Biochemist: What is the starting design, and how does it sit? The target comes from 3-[(3aS,4S,7aS)-7a-methyl-1,5-dioxo-octahydro-1H-inden-4-yl]propanoyl:CoA ligase of Synergistetes bacterium ADurb.BinA166.

Target sequence: MYPQEVEAILQTHPAIEQAIVVGIPHQVNGEVPKAYVKKKQGESLTPREVIDFCKKHLAHYKVPRSVEFIDAFPLSSTGKVLRRMLKKEAASNV

Starting nanobody, numbered sequentially rather than by an antibody scheme: QVQLQESGGGLVQPGGSLRLSCAASGSISSFLFMGWYRQDPGKGRELVALIYSTGITLYAGSVKGRFTISRDNAKNTVYLEMSSLKPEDTAVYYCNAVRVDEDGDAERFWGQGTQVTVSS

Predicted structure:
């Protein structure tokens, strides 16, 4: 299980406020990582820059295949990110 | 349960140097990264420097070229060498470490903090 490993690495990036990584189905590789990234206010960041940062710190298979920027994560009433909703959205777009 | 203990803080004049130490109660080879954050009163913690398990380092722009992070796996200790200190470096410095447990959950550990004061 490596989603939280990738999330922890991403959250060390100076322009990233929060990152959530989910696995999505892939016909060749079984499951590949997708990163949802909330940027810090006023920061400029591209999906390529996020992926390049991950390549510096993670083994190749852990590097997100895709990156989507998000302004707000879906939260539970206790403030916990609703990962299942993000995974469902990611799987719908495969 | 991992405990982190900072030491090496103190009062120093501008242009001076300090070395912070963060001793872990267990092996640091299992952490994804370790490093230092700092906090002014009434503000959030800001990243200062990290060292990843690969040995790669990351610095905040405000300290790059002045601070050096390093680790000694045999002593389970991470160091921050601070030089050319400025009054704006005054803060409480916190050691931070992150690892992934057996269930794949991220675990984050913080020390209690050490005060660094740069004042003439």
């Amino acid at each position: 299980m490596y989603p939280q490993e990738v999330e922890a690495i991403l959250q060390t990036h100076p322009a990233i406020e929060q990152a959530i990584v989910v696995g999505i189905p892939h016909q060749v590789n079984g499951e590949v990582p997708k990163a949802y990234v909330k940027k810090k206010q006023g920061e400029s960041l591209t999906p390529r820059e996020v992926i390049d940062f991950c390549k510096k710190h993670l083994a190749h298979y852990k590097v997100p295949r895709s990156v989507e920027f998000i302004d707000a994560f879906p939260l539970s009433s206790t403030g916990k990110v609703l990962r299942r909703m993000l995974k469902k959205e990611a799987a719908s777009n495969v | 349960q991992v405990q982190l203990q900072e030491s090496g803080g103190g009062l120093v004049q501008p242009g001076g140097s300090l070395r912070l130490s963060c001793a872990a109660s267990g092996s640091i080879s299992s952490f994804l990264f370790m490093g230092w954050y700092r906090q002014d009163p009434g503000k959030g913690r800001e990243l200062v420097a990290l060292i990843y398990s690969t040995g790669i380092t990351l610095y905040a722009g405000s300290v790059k070229g002045r601070f050096t992070i390093s680790r000694d796996n045999a002593k389970n200790t991470v160091y921050l060498e601070m030089s050319s200190l400025k009054p704006e470096d005054t803060a409480v410095y916190y050691c931070n470490a992150v690892r992934v447990d057996e269930d794949g959950d991220a675990e984050r550990f913080w020390g209690q903090g050490t005060q660094v004061t740069v004042s003439s």

Structural biologist: It lies across a mostly helical surface. In CDR1, L32 meets target E5, and F33 covers target A8, I9 and T12. In CDR2, L50 touches target T12, Y52 rests against I9, T12 and H57 while hydrogen bonding to T12, and I56 meets target K56 and H57. In CDR3, V100 touches target E5, while D105 and the A106 backbone hydrogen bond to target Q4. These structures and all effects on binding are computed estimates, not measurements.

Biochemist: Should the binder do worse with L to Y at position 32, Y to L at 52 and D to E at 103?

Structural biologist: Yes, far worse by prediction, with no reliable placement on the target. Leucine cannot make Y52's hydrogen bond, and tyrosine adds bulk beside target E5, while D103 has no steady contact to lose. The effects cannot be separated.

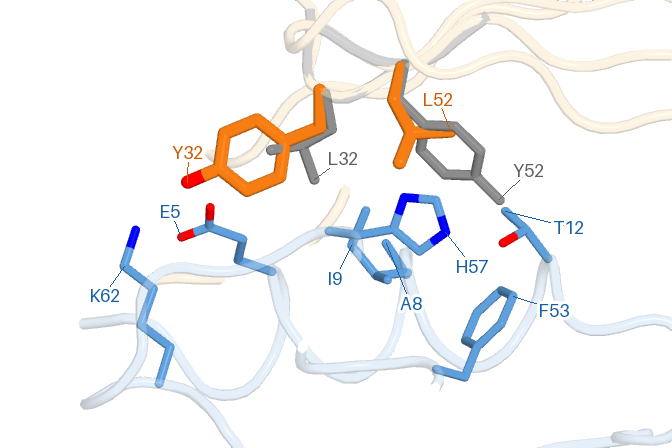
Y to L at 52 and L to Y at 32, overlaid on the earlier pose near target E5, I9, T12 and H57, with old side chains gray, new ones orange and target residues blue. Throughout, dashed lines are the polar contacts of just the one model drawn; some don't hold up in repeat predictions, and the text doesn't count them.

Biochemist: Does its hold change with F to L at 33, L to R at 58 and A to L at 106?

Structural biologist: Yes, it is predicted to lose much of its hold, and its position becomes uncertain. The variant removes the ring covering target A8, I9 and T12, puts a charge where binder L58 grazes T12, and enlarges a residue beside target Q4. Any could contribute.

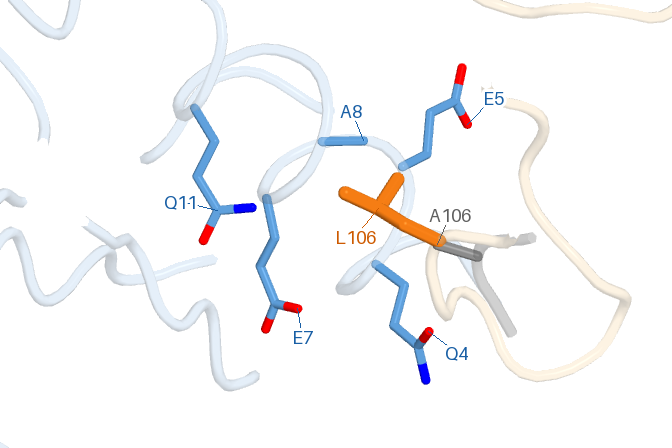
A to L at 106, overlaid on the earlier pose near target Q4, E5 and A8.

Biochemist: Does A to T at 106 alone enhance affinity?

Structural biologist: No, predicted affinity is greatly diminished, and no dependable pose emerges. A106 bonds to target Q4 through its backbone, which threonine also has, so I infer that the branched side chain crowds this spot or alters the loop.

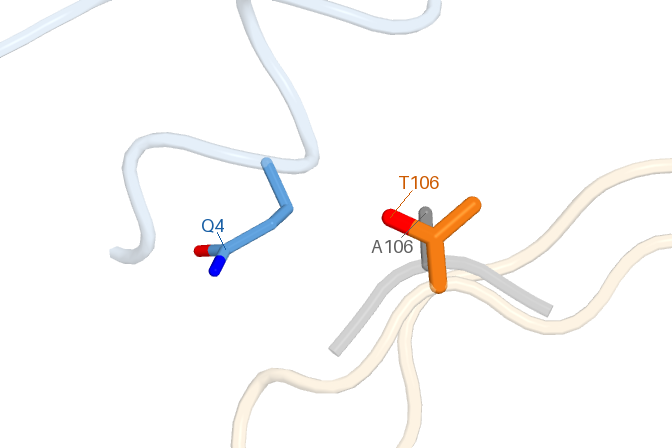
A to T at 106, with target Q4.

Biochemist: Should V to I at 100 bind worse?

Structural biologist: No, it should bind better in the model. Valine reaches only target E5, whereas isoleucine, one carbon larger, also reaches Y2 and Q4, probably burying more surface. This variant becomes the incumbent, the design to beat.

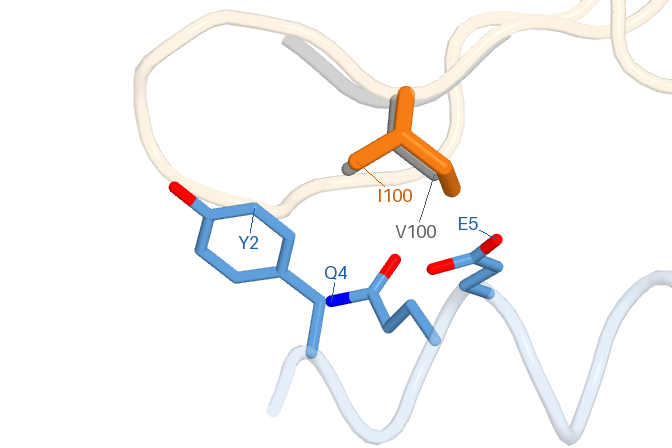
V to I at 100, with target Y2, Q4 and E5.

Biochemist: If we swap Y to K at 52, does the binder hold differently?

Structural biologist: Yes, its predicted hold is far weaker, with no trustworthy pose. Tyrosine offers a broad ring to target I9, T12 and H57, plus a hydrogen bond. A flexible, charged lysine presumably cannot reproduce that fit.

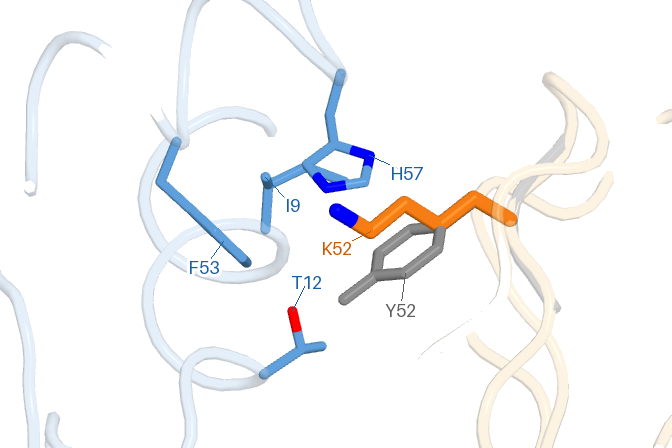
Y to K at 52, overlaid on the earlier pose near target I9, T12 and H57.

Biochemist: Is affinity enhanced by F to W at 33, I to V at 56 and I to L at 100?

Structural biologist: No, computed affinity falls steeply, and the binder has no settled placement. Tryptophan may be too large where F33 meets target A8 and T12. But the side chains against target K56 and H57 and against Y2, Q4 and E5 also change, so the cause is unresolved.

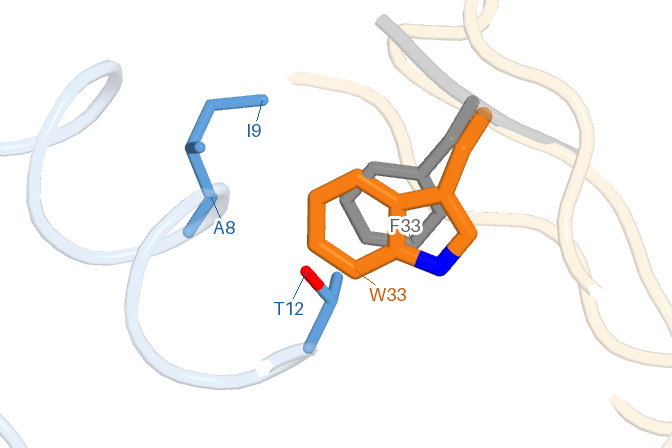
F to W at 33, with target A8, I9 and T12.

Biochemist: Should L to F at 32, Y to I at 52 and T to G at 54 bind worse than the incumbent?

Structural biologist: Yes, much worse by prediction, and the pose is doubtful. Losing Y52's ring and hydrogen bond is a plausible cause. However, phenylalanine also adds bulk where L32 meets target E5 and I9, and glycine may loosen the loop near target H57.

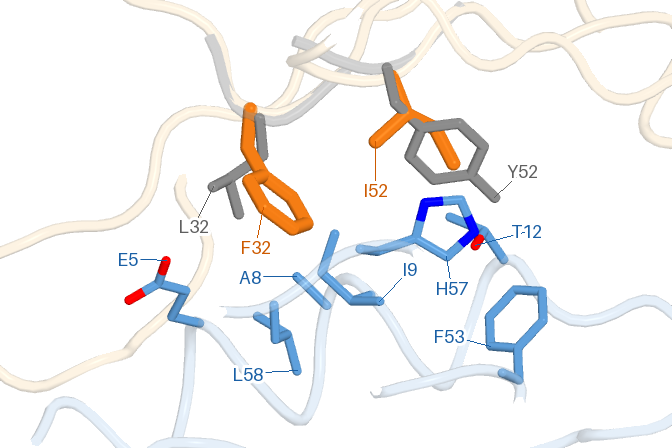
Y to I at 52 and L to F at 32, overlaid on the earlier pose near target E5, I9, T12 and H57.

Biochemist: Does I to K at 100 change the hold?

Structural biologist: Yes, the model expects a large loss and cannot place the binder with confidence. Although target E5 is acidic, isoleucine's contact with it, Y2 and Q4 is packing. The site seems to favor a compact hydrocarbon over a complementary charge.

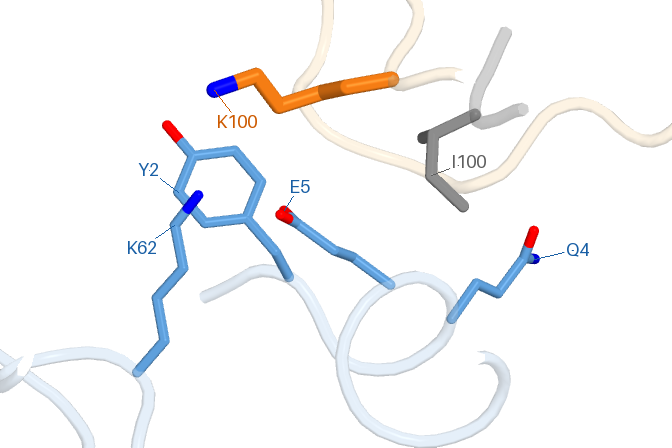
I to K at 100, with target Y2, Q4, E5 and K62.

Biochemist: Does I to S at 56 enhance affinity?

Structural biologist: Yes, predicted affinity is enhanced. Isoleucine merely rests against target K56 and H57, whereas serine hydrogen bonds to the K56 backbone and to H57. Binder F33 also regains target I9, and T54 settles against H57. Those gains apparently outweigh losing I100's contact with target Y2 and both CDR3 hydrogen bonds to Q4. This is the new incumbent.

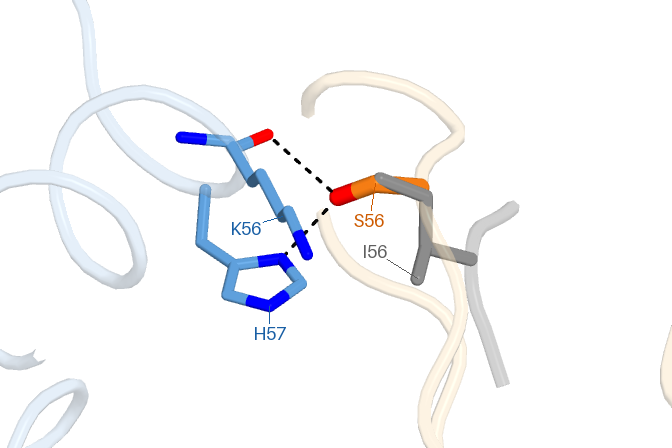
I to S at 56, with target K56 and H57.

Biochemist: Should T to V at 54 bind worse?

Structural biologist: No, it is expected to bind better. Valine gives up threonine's hydrogen bond to the target K56 backbone but keeps the contacts with target H57 and L58. A methyl in place of the hydroxyl may suit those neighbors and cost less to bury. V54 is carried forward.

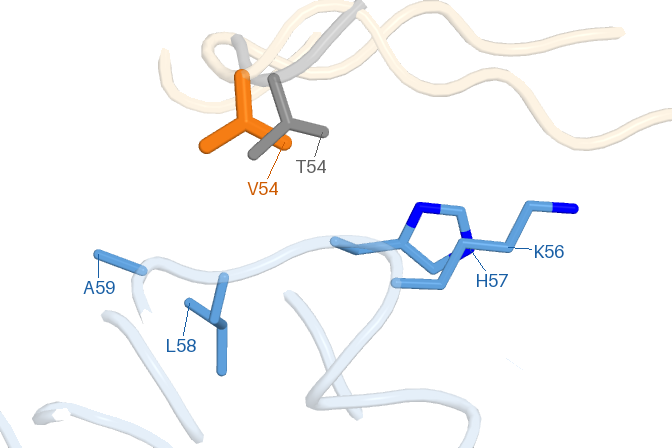
T to V at 54, with target K56, H57, L58 and A59.

Biochemist: Is the hold different with L to N at 32, S to Q at 56 and G to L at 104?

Structural biologist: Yes, it is predicted to be far weaker, without a credible pose. Glutamine may be too long for serine's bonds to target K56 and H57. Asparagine also makes the contact with target E5 polar, and leucine adds bulk near Q4, so no single substitution takes the blame.

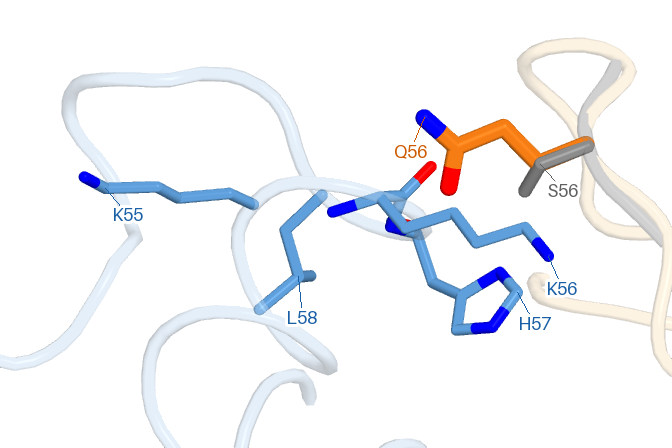
S to Q at 56, overlaid on the earlier pose near target K56, H57 and L58.

Biochemist: Does Y to R at 52 enhance affinity?

Structural biologist: No, modelled affinity is sharply diminished, and the placement is unreliable. Arginine has a flat end and can donate hydrogen bonds, yet like lysine it seems a poor substitute for a neutral ring against target I9, T12 and H57.

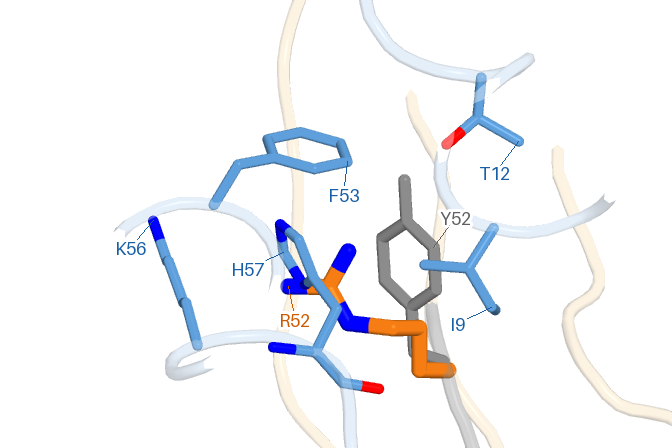
Y to R at 52, overlaid on the earlier pose near target I9, T12 and H57.

Biochemist: Should L to I at 32, L to P at 50 and Y to P at 52 bind worse?

Structural biologist: Yes, the prediction is far worse, with no convincing pose. Prolines replace two residues that contact target T12 and may distort the strand leading into CDR2. The effect of isoleucine beside target E5 cannot be read separately.

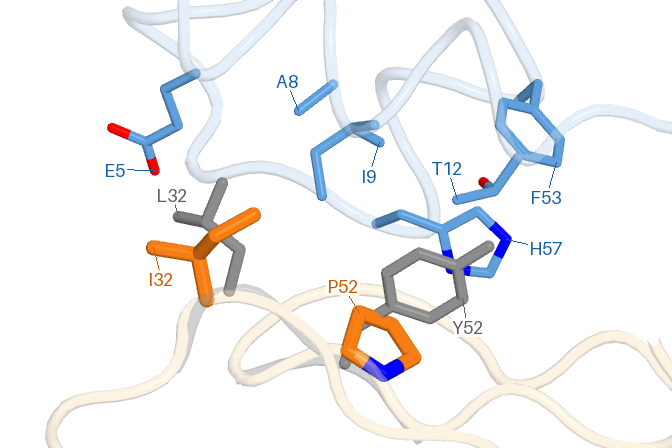
Y to P at 52 and L to I at 32, overlaid on the earlier pose near target E5, I9, T12 and H57.

Biochemist: Does the hold change with L to V at 32, F to L at 33 and I to V at 100?

Structural biologist: Yes, it loses hold in the model. V32 keeps target E5 and adds I9, but L33 retains only I9, losing A8 and T12, and V100 loses Q4. Binder Y52 also stops packing against target T12, and S56 against K56. Together, the smaller side chains probably underfill the interface.

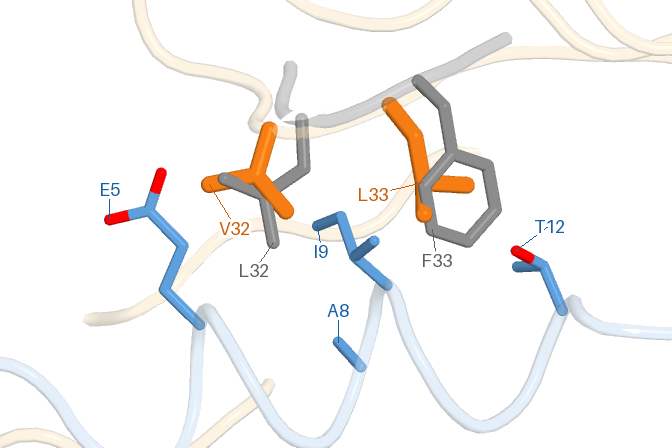
F to L at 33 and L to V at 32, with target E5, A8, I9 and T12.

Biochemist: Is affinity enhanced by T to S at 57, I to L at 100 and G to K at 104?

Structural biologist: Yes, computed affinity is enhanced, though the contacts do not show why. Leucine meets target Q4 and E5 as isoleucine does. Binder position 57 still only brushes target K56 and H57, and 104 only brushes Q4. All three pass into the incumbent, with none individually credited.

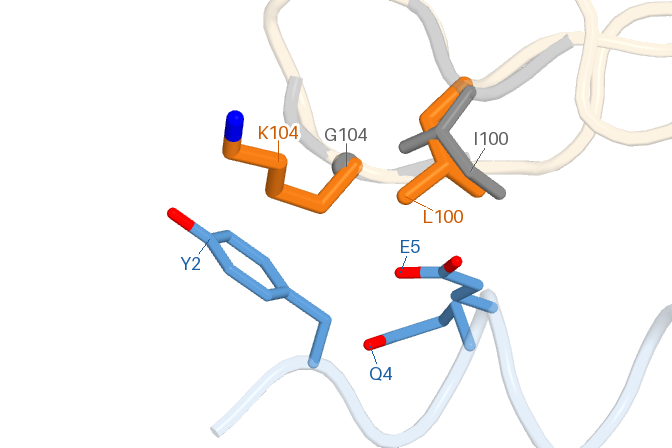
I to L at 100 and G to K at 104, with target Y2, Q4 and E5.

Biochemist: Should F to Y at 33, L to I at 50 and L to F at 100 bind worse?

Structural biologist: Yes, it should bind far worse in the model. Y33 keeps target I9 and T12 but loses A8, I50 still meets T12, and F100 adds Y2. The extra hydroxyl or the larger side chain at 100 may fit poorly, but these modest contact changes hardly explain so large a drop.

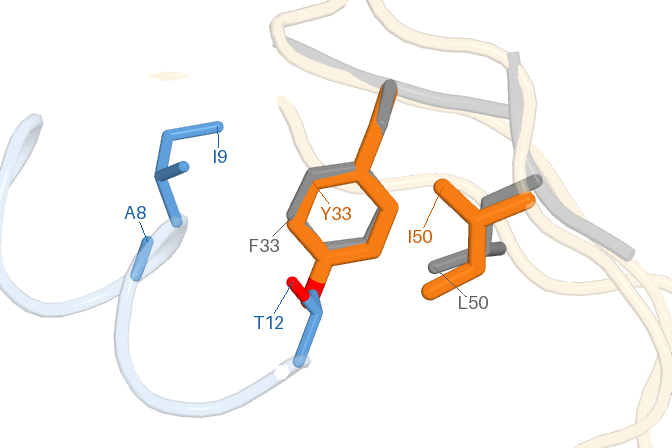
F to Y at 33 and L to I at 50, with target A8, I9 and T12.

Biochemist: If we swap L to D at 32, does the binder hold differently?

Structural biologist: Yes, the predicted loss is large, and no pose is well supported. Leucine lies against target E5, so aspartate probably both removes nonpolar packing and brings two negative charges together.

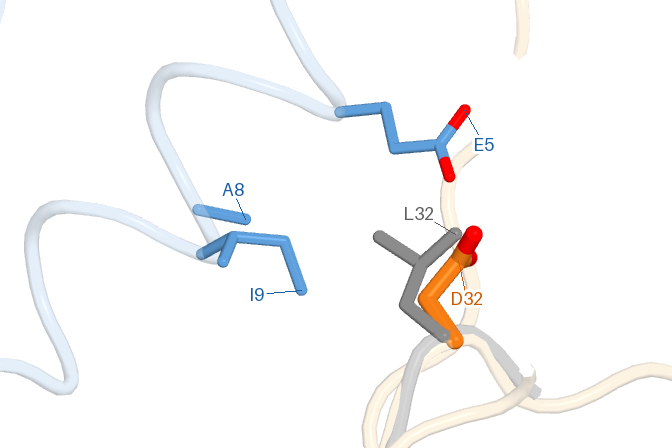
L to D at 32, with target E5, A8 and I9.

Biochemist: Does L to T at 32 enhance affinity?

Structural biologist: No, predicted affinity is diminished. Threonine touches target I9 instead of E5, and binder Y52 loses its packing against T12. Like aspartate, it is shorter and more polar than leucine, but its lack of charge may explain the smaller penalty.

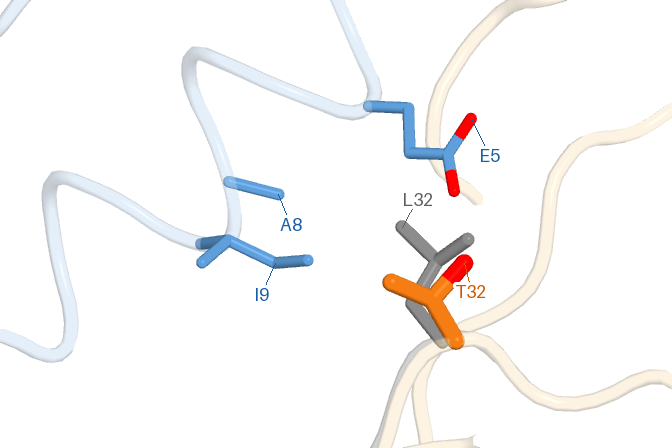
L to T at 32, with target E5, A8 and I9.

Biochemist: Which design comes out best overall?

Structural biologist: The incumbent carrying V54, S56, S57, L100 and K104. It is predicted to bind far better than the start, with a confidently modelled interface in which binder L58 also contacts target F53.

Final sequence: QVQLQESGGGLVQPGGSLRLSCAASGSISSFLFMGWYRQDPGKGRELVALIYSVGSSLYAGSVKGRFTISRDNAKNTVYLEMSSLKPEDTAVYYCNAVRLDEDKDAERFWGQGTQVTVSS

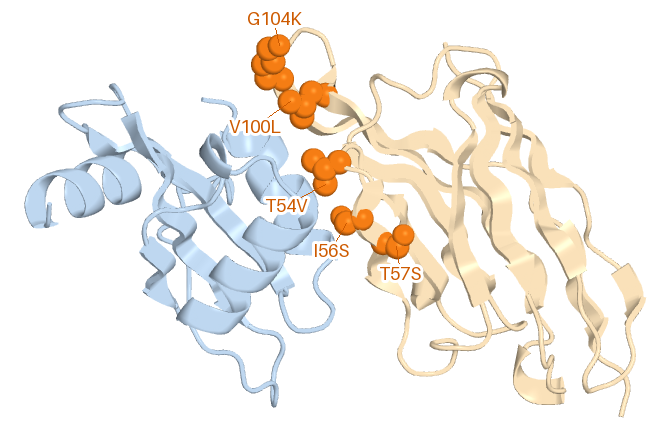
The final complex, with the target pale blue, the binder pale orange and side chains that differ from the start as orange spheres.

Biochemist: So what does this target want from a binder?

Structural biologist: The predictions favor an aromatic center, with binder F33 over target A8, I9 and T12, and Y52 spanning I9, T12 and H57 while hydrogen bonding to T12. L50 supports them, although neither it nor F33 is varied alone. Around that center they favor aliphatic side chains: leucine at 32 against target E5, isoleucine or leucine at 100 against Q4 and E5, and valine at 54 against H57 and L58. Binder position 56 favors a small hydroxyl that bonds to target H57 and the K56 backbone.

They argue against lysine or arginine at 52, lysine at 100, short polar residues and especially aspartate at 32, and threonine at 106 in the starting design. A polar target residue does not always call for a polar partner: serine suits its place, whereas beside target E5 the predictions prefer hydrocarbon to either charge tried.